The starting design is a 64-residue minibinder with three helices, modelled against a GNAT-family N-acetylglutamate synthase from Chryseobacterium vrystaatense.

Target: MKKHEDITISMVRDCHLGEVLPYVLEFRRQLFPLLDPSIVPKDLVNFEQNYLQSSTGAFLQARTHKDELIGVIGMMPYDYRFPHLTIDQSTTVEVARLFVDPGYRRTGIASRLFQELVRTAEQKNIKRLYLHTHPFLKGAYEYWLKHNFKLLRYCSEANYETLHMELMISADK

Starting design: MTQKEIKETGEYFNDNFDGFFDKPDDELQELFGIFSKARKDEKLTEEEIKRAEELLKKIKAEKF

Computed backbone of the complex, before any changes:
């Protein structure tokens, strides 16, 4: 376990896609081995469009000094698919796909990935970060609270519960 | 619950679920396996339907 290695966080670009997309699909398969791998989530089906080509989208990667991909995070234009949320017209992106290799967890890399994503969002004049999570994902809600997200809405559906969270980005640094 | 309701719940999770670092516990993995069967239109047994309902109630009953 190499917890003290120099780690570089950078923007994913077209030249990285051949490694990054398989990395994301593989960690999803490893986390959820019983989900159907032939059904790819919509954001990943349109990875280039959502994360690379969009003016507000971005995807970040964490790499070791040996250029090993060990973590990622992304943001994409929010699609307003949850109409019961009262969200104004401020430019909003959805944060997704945070993952760090198990051997590099608890070393601050996930927080560094998120902090760089916030900096990127500031540079792109984004006003709101949106995400959703669930009470049954241990540690997720508390993690995003520590990163200054606040609960926008708790929804209790017949078969599942969703925590919708937002972080407003200040125009002044 | 009906098999149709289980299938619809599984479709929601597949489209919207973005996990968090650690592998879900064994019970959540079991639930996702039942969802996978329903999405493939494989007939669920009465035991699988009852088990999915039980697992979903456990998730919903937790307070955050």
């Amino acid at each position: 376990m190499k917890k003290h290695e120099d780690i570089t966080i950078s923007m994913v670009r077209d030249c990285h896609l051949g490694e990054v997309l398989p990395y994301v699909l593989e960690f999803r398969r490893q986390l959820f081995p019983l989900l159907d791998p032939s059904i790819v989530p919509k954001d990943l089906v349109n990875f280039e469009q959502n994360y690379l080509q969009s003016s507000t989208g971005a995807f970040l990667q964490a790499r070791t000094h040996k250029d090993e991909l060990i973590g990622v995070i992304g943001m994409m234009p929010y699609d307003y698919r949850f109409p019961h949320l009262t969200i104004d017209q401020s430019t909003t992106v959805e944060v997704a796909r945070l993952f760090v290799d198990p051997g590099y967890r608890r070393t601050g890399i996930a927080s560094r990935l998120f902090q760089e994503l916030v900096r990127t969002a500031e540079q792109k004049n984004i006003k709101r970060l949106y995400l959703h999570t669930h009470p049954f994902l241990k540690g997720a809600y508390e993690y995003w609270l520590k990163h200054n997200f606040k609960l926008l809405r708790y929804c209790s559906e017949a078969n599942y519960e969703t925590l919708h969270m937002e972080l407003m980005i200040s125009a002044d640094k | 619950m009906t098999q149709k309701e289980i299938k619809e719940t599984g479709e929601y999770f597949n489209d919207n679920f973005d996990g968090f670092f650690d592998k879900p516990d064994d019970e959540l993995q079991e639930l996702f396996g039942i969802f996978s069967k329903a999405r493939k239109d494989e007939k669920l047994t009465e035991e699988e339907i009852k088990r999915a309902e039980e697992l979903l109630k456990k998730i919903k009953a937790e307070k955050f």

The binder's first helix lies against target Tyr160, and the following loop reaches target Arg97, Arg105 and Tyr143. The second helix meets the target around Pro33, while the third helix and tail run past target Phe136 and Tyr154. All structures and effects described here are computed predictions, not measurements.

## Design 1

In T9I/F13L/E30D/K60Q, the original Thr9 and Lys60 hydrogen-bond to target Asn159 and Glu157, respectively, Phe13 rests against target Phe136 and Tyr160, and Glu30 grazes target Leu34. The combination appears to impair predicted binding, so the starting design remains the running best. No reliable bound arrangement emerges, leaving the cause unresolved.

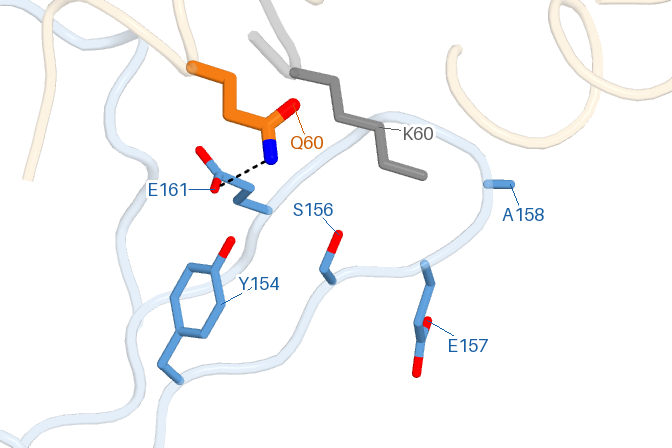
K60Q near target Glu157 and Glu161, with the old side chain gray, the new one orange and target residues blue. The close-ups each come from a single predicted structure, whose polar contacts are dashed; the text counts only contacts that most of the models share.

## Design 2

L56M replaces a third-helix leucine touching target Asn159. Where this substitution is made, predicted affinity is roughly preserved, and it is not carried forward. Methionine also touches Asn159, suggesting that either hydrophobic side chain serves.

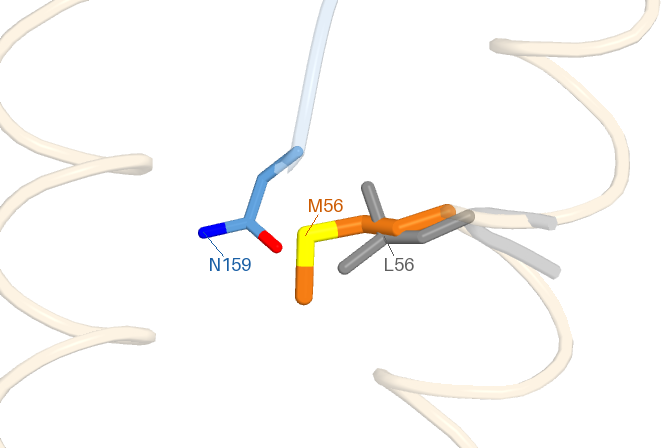
L56M beside target Asn159.

## Design 3

F17I alters a loop residue lying against target Phe32, His134, Phe136 and Leu137. In predicted binding, the variant is improved, and it becomes the running best. Isoleucine keeps only target Phe32 and Phe136. A smaller, branched side chain may fit more comfortably among these rings, although the contacts alone do not explain the gain.

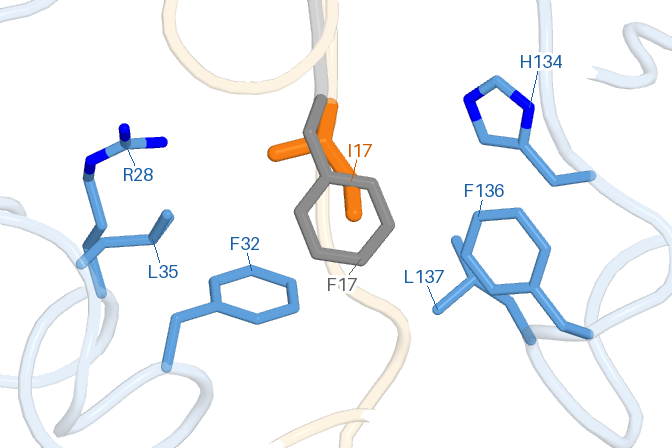
F17I among target Phe32, His134, Phe136 and Leu137.

## Design 4

D15F replaces a first-helix aspartate that forms a salt bridge with target Lys42. When binding is modelled, the result is a loss relative to the running best. Phenylalanine finds no stable partner, so it probably trades a polar interaction for an exposed hydrophobic ring.

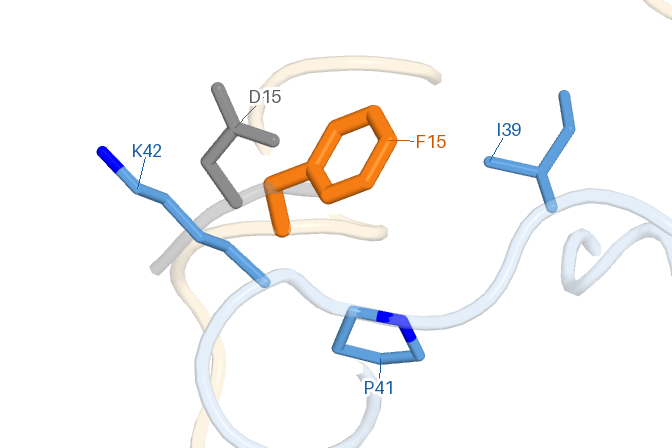
D15F near target Ile39, Pro41 and Lys42.

## Design 5

A61G removes a methyl group from a tail residue with no persistent target contact. Predicted binding after this substitution improves greatly, and it is carried forward. Glycine makes no lasting contact either, though binder Ile17 now reaches target His134. Greater backbone freedom may help the tail settle, but the contacts offer no clear explanation.

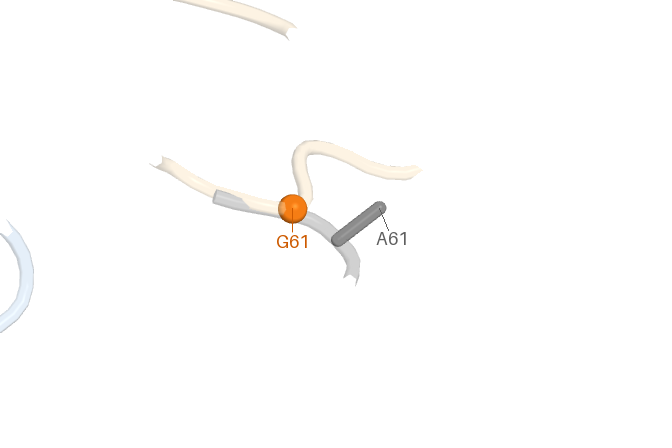
A61G, with no target residue close enough to be drawn.

## Design 6

I17V/G19F/F20W changes the first loop, where Ile17 touches target Arg28, His134 and Phe136, Gly19 only skims the target, and Phe20 lies on target Gly139, Ala140 and Tyr143. In the modelled complex, the variant binds less favorably than the running best. Phe19 reaches target Arg28 and Phe32, and Trp20 adds target Trp144, but binder positions 14 and 17 lose backbone hydrogen bonds to target Arg28. The added bulk may displace the loop.

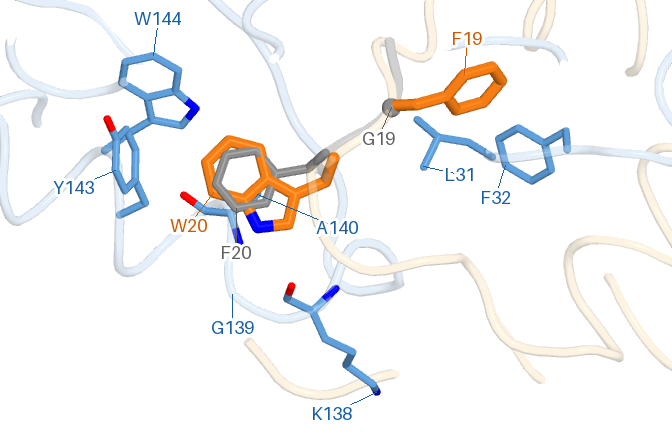
F20W and G19F near target Phe32, Tyr143 and Trp144.

## Design 7

Before T9A/L28I/I59L/K60E, binder Thr9 touches target Tyr160, Leu28 and Ile59 meet target Phe136, and Lys60 lies against target Glu161. The set appears to improve predicted binding and is carried forward. Those contacts persist, Leu59 adds target Glu161, and binder Phe21 and Phe32 gain target Val100 and Phe136, respectively. Better hydrophobic packing may outweigh the repulsion between Glu60 and target Glu161, though no single substitution can be credited.

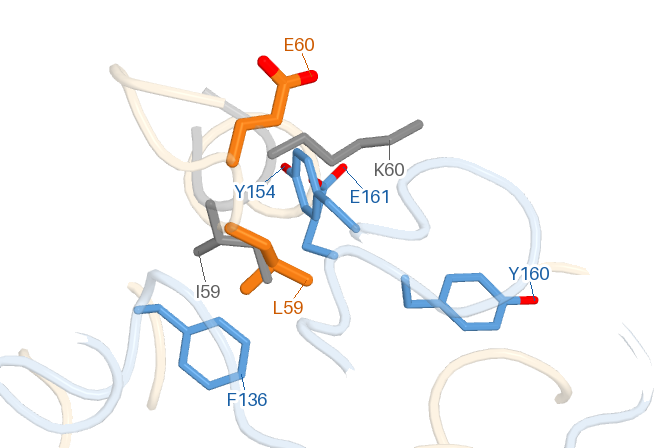
K60E and I59L near target Phe136 and Glu161, with the old binder overlaid on the new pose.

## Design 8

K23F replaces a loop lysine resting on target Leu31 and Pro33. Where it is made, predicted affinity falls sharply. The ring adds target Phe32, but binder Phe32 loses target Phe136, and binder Ser36 loses its hydrogen bond to the target Leu34 backbone. Accommodating the ring may shift the second helix.

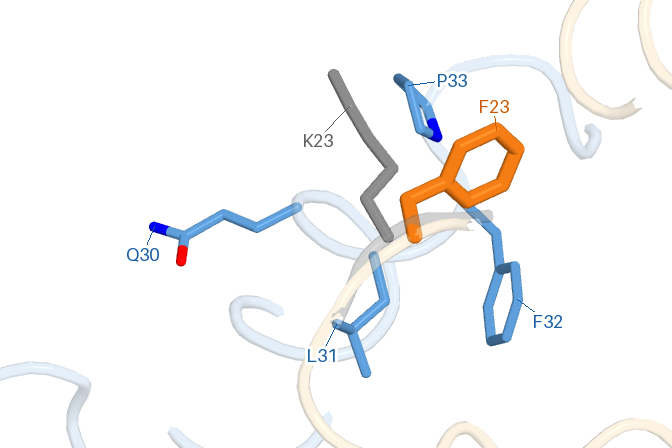
K23F beside target Leu31, Phe32 and Pro33.

## Design 9

E5Q/A9Q/F20L/S36T alters Glu5 and Ala9 near target Tyr160, Phe20 on target Gly139, Ala140 and Tyr143, and Ser36, which bonds to the target Leu34 backbone. In predicted binding, the variant is severely impaired. Gln5 has no stable contact, Gln9 and Thr36 add hydrogen bonds, and Leu20 exchanges target Gly139 for Leu98. Losing the flat ring may cost more than the new bonds supply, though that effect is not isolated.

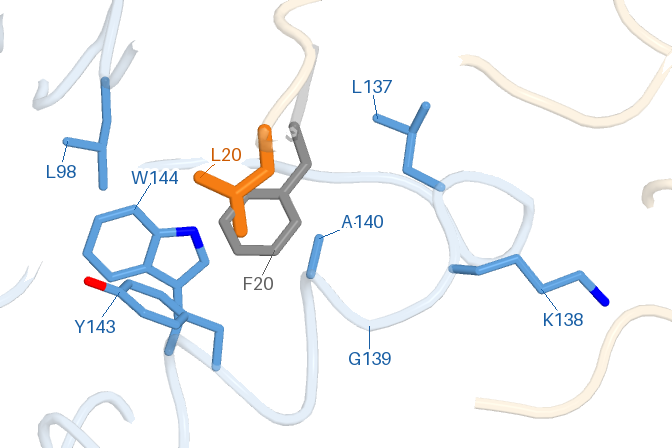
F20L near target Leu98, Gly139, Ala140 and Tyr143.

## Design 10

E8Q/D18L/F21W replaces Glu8, which brushes target Tyr160, Asp18, which pairs with target Arg97, and Phe21, which nestles among target Leu98, Phe99, Val100, Arg105 and Ala110. Modelling its binding shows a large loss relative to the running best. Leu18 forfeits both the salt bridge and the hydrogen bond to Arg97. Trp21 reaches target Tyr143 but loses its backbone bond to Arg105. These missing polar anchors probably contribute.

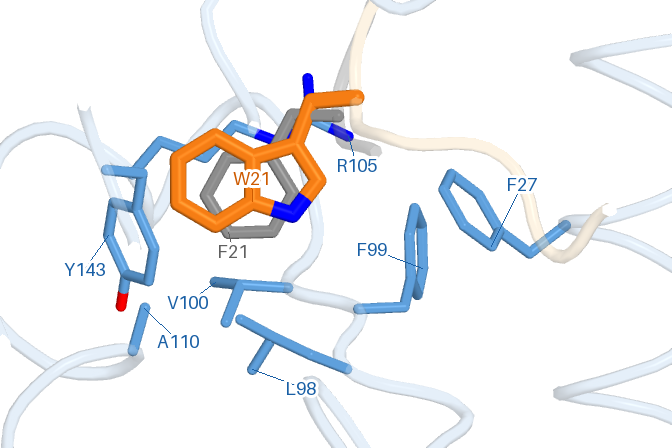
F21W among target Leu98, Phe99, Arg105 and Tyr143.

## Design 11

I17L/L59Y/E60F changes Ile17, against target Phe32, His134 and Phe136, along with Leu59 and Glu60, both touching target Glu161. Predicted binding afterward remains comparable, and the running best stands. Leu17 keeps those aromatic neighbors but loses a backbone bond to target Arg28, while Tyr59 touches only target Phe136. Phe60 gains target His134, Phe136 and Tyr160, plus a backbone bond with Glu161. Gains and losses may cancel.

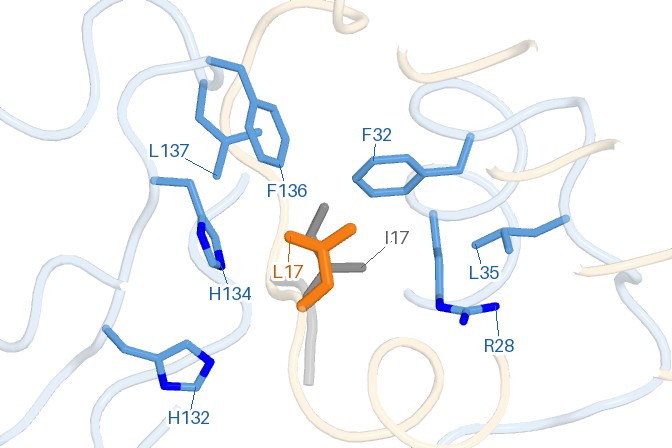
I17L near target Arg28, Phe32, His134 and Phe136.

## Design 12

F20I/F21R/I28L replaces the loop rings facing target Tyr143 and Phe99, and an isoleucine on target Phe136. In the computed complex, the variant binds far less favorably than the running best, with no dependable placement. Leu28 is tolerated in earlier designs, so suspicion falls on the loop, where Arg21 would bring positive charge into a largely hydrophobic site beside target Arg105.

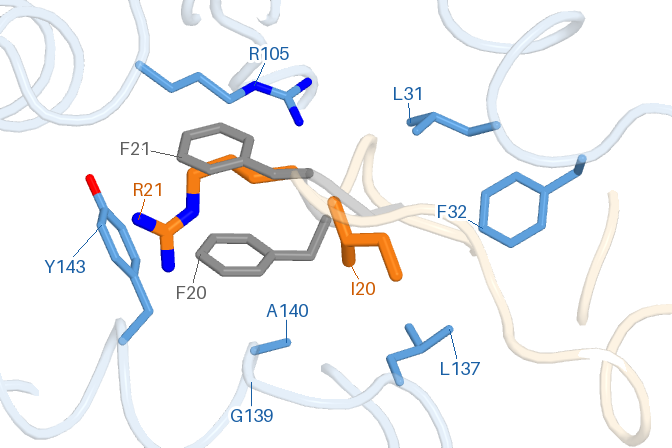
F21R and F20I near target Arg105, Ala140 and Tyr143.

## Design 13

In D15N/F32M/E62I, the outgoing Asp15 and Glu62 currently lack stable target contacts, while binder Phe32 touches target Phe32, Leu35 and Phe136. The combination appears to improve predicted binding and becomes the running best. Asn15 hydrogen-bonds to the target Lys42 backbone, Met32 meets target Phe32, Leu34 and Leu35, and Ile62 covers target Pro135 and Phe136. An amide facing backbone and nonpolar side chains facing nonpolar patches could each contribute.

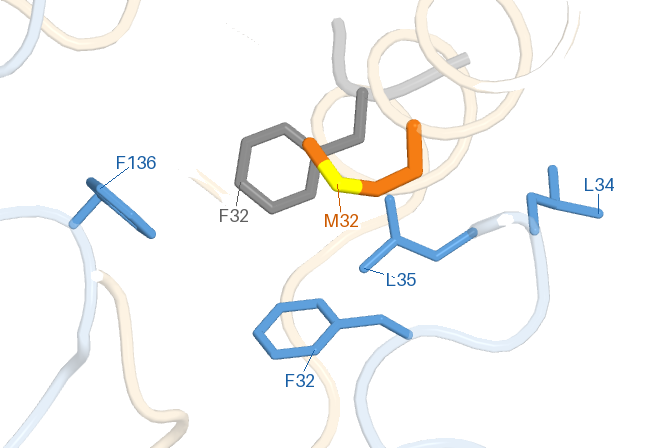
Binder F32M against target Phe32, Leu34, Leu35 and Phe136.

## Design 14

M1F/I17V/F21Y/E60L alters Met1 near target Asn159, Ile17 on target His134, Phe136 and Tyr160, Phe21 in its pocket, and Glu60 on target Glu161. With these substitutions, predicted affinity drops steeply. Phe1 stays peripheral and Leu60 gains packing, but Val17 loses target Tyr160, and Tyr21 loses target Leu98 and Ala110. The tyrosine hydroxyl may suit that nonpolar pocket poorly.

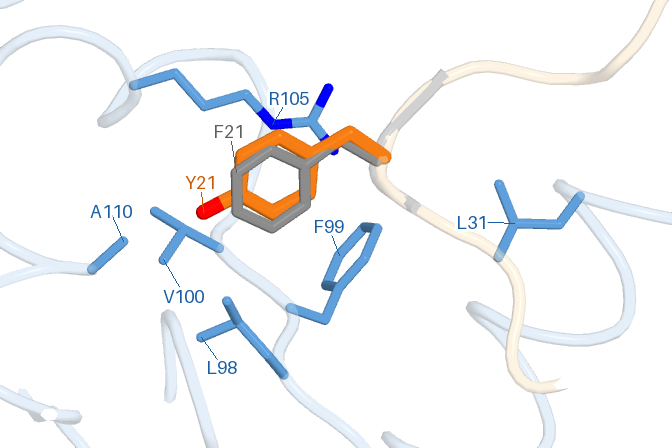
F21Y near target Leu98, Phe99, Arg105 and Ala110.

## Design 15

D18E/D22L/P24M replaces the loop aspartates paired with target Arg97 and Arg105, and a proline on target Phe32. In predicted binding, the variant is greatly impaired, and its position on the target is uncertain. Lengthening one acid, removing another and releasing proline's backbone constraint could each disorganize the loop.

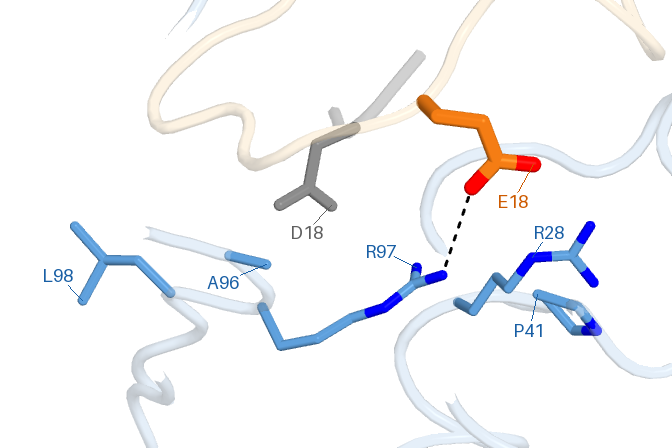
D18E near target Arg28, Ala96 and Arg97.

## Design 16

R39Y/G61Y/F64Y changes Arg39 on target Ile39, Gly61, whose backbone now bonds to target Glu161, and Phe64 among target Pro135, Tyr141, Tyr154 and Leu163. The computed binding result is a loss relative to the running best. Tyr39 keeps its partner, but Tyr61 loses the hydrogen bond and Tyr64 merely brushes target Tyr154, suggesting that the tail loosens.

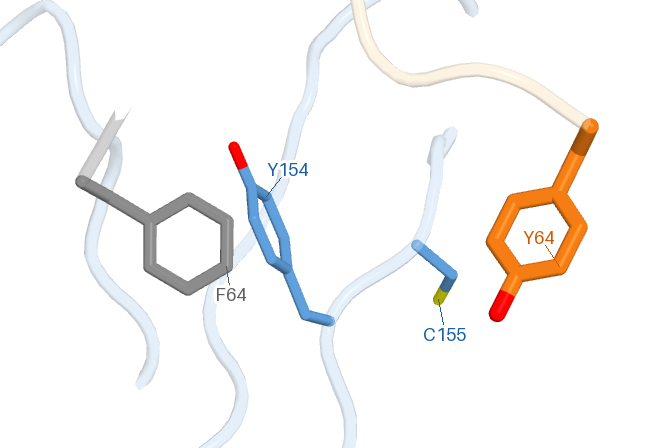
F64Y near target Tyr154 and Cys155, with the old binder overlaid on the new pose.

## Design 17

F13L/E60K/F64A replaces Phe13 on target Phe32, Phe136 and Tyr160, Glu60 on target Glu161, and the terminal ring beside target Pro135. Predicted binding after these substitutions deteriorates. Leu13 retains only Tyr160, and Ala64 loses Pro135 while gaining a backbone bond to target Tyr154. Lys60 adds target Asn159, but binder Gly61 loses its bond to Glu161. Reduced aromatic packing is a plausible cause.

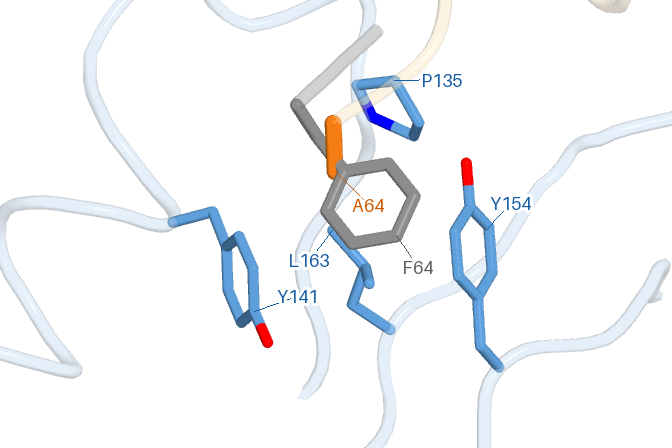
F64A among target Pro135, Tyr141, Tyr154 and Leu163.

## Design 18

I17G/F21V/E60I/F64M alters residues whose target partners include Phe136, Phe99, Glu161 and Tyr154, respectively. In the modelled complex, the variant binds much less favorably than the running best. No trustworthy arrangement is found, perhaps because three hydrophobic anchors shrink at once.

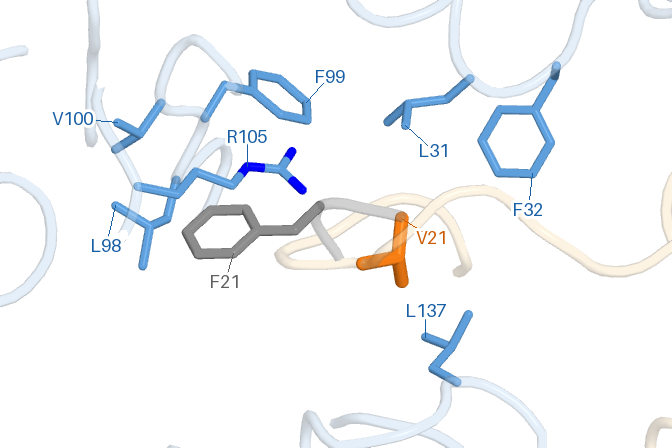
F21V near target Leu98, Phe99, Val100 and Arg105.

## Design 19

Q29Y replaces a second-helix glutamine that hydrogen-bonds to the target Leu31 backbone and touches target Pro33. It appears to impair predicted binding severely. Tyrosine keeps both interactions, but binder Lys23 loses those same target residues, and binder Ser36 loses its bond to target Leu34. The larger ring may push its neighbors away from the surface.

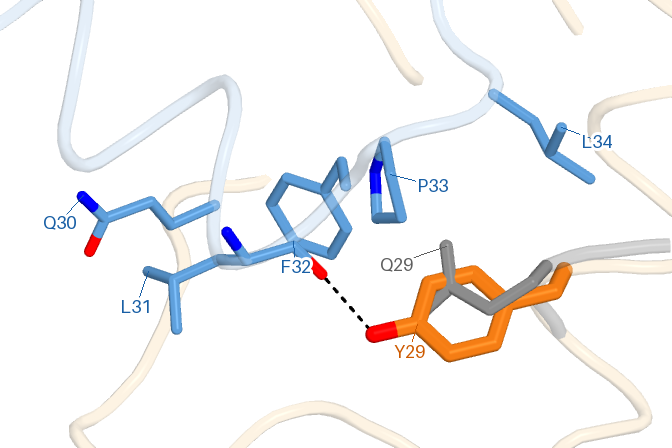
Q29Y beside target Leu31, Pro33 and Leu34.

## The resulting binder

Design 13 is the overall best, with far better predicted binding than the start. It carries T9A/D15N/F17I/L28I/F32M/I59L/K60E/A61G/E62I.

Final design: MTQKEIKEAGEYFNNNIDGFFDKPDDEIQELMGIFSKARKDEKLTEEEIKRAEELLKKLEGIKF

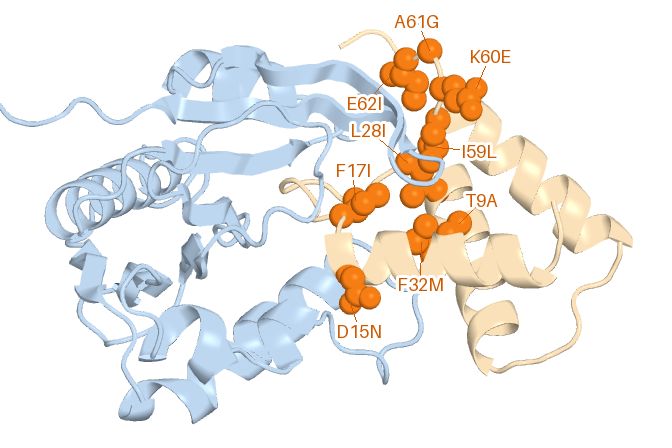
The final complex, with the target pale blue, the binder pale orange and side chains that differ from the start as orange spheres.

The predictions favor a binder loop that presents Phe20 and Phe21 to largely nonpolar sites, and Asp18 and Asp22 to target Arg97 and Arg105. Every design altering these four fares worse, although always with several substitutions at once. Binder position 17 prefers isoleucine to phenylalanine, with leucine apparently tolerated, and position 61 strongly prefers glycine to alanine.

Around that loop, the favored binder keeps phenylalanine at positions 13 and 64, places aliphatic side chains at 28, 59 and 62 against target Phe136, and has a hydrophobic residue at 32 and a polar one at 15. These preferences rest mostly on combined substitutions. Single substitutions argue against aromatic rings at binder positions 15, 23 and 29. More generally, the predictions disfavor bulk that adds or keeps local contacts while costing neighboring hydrogen bonds and packing.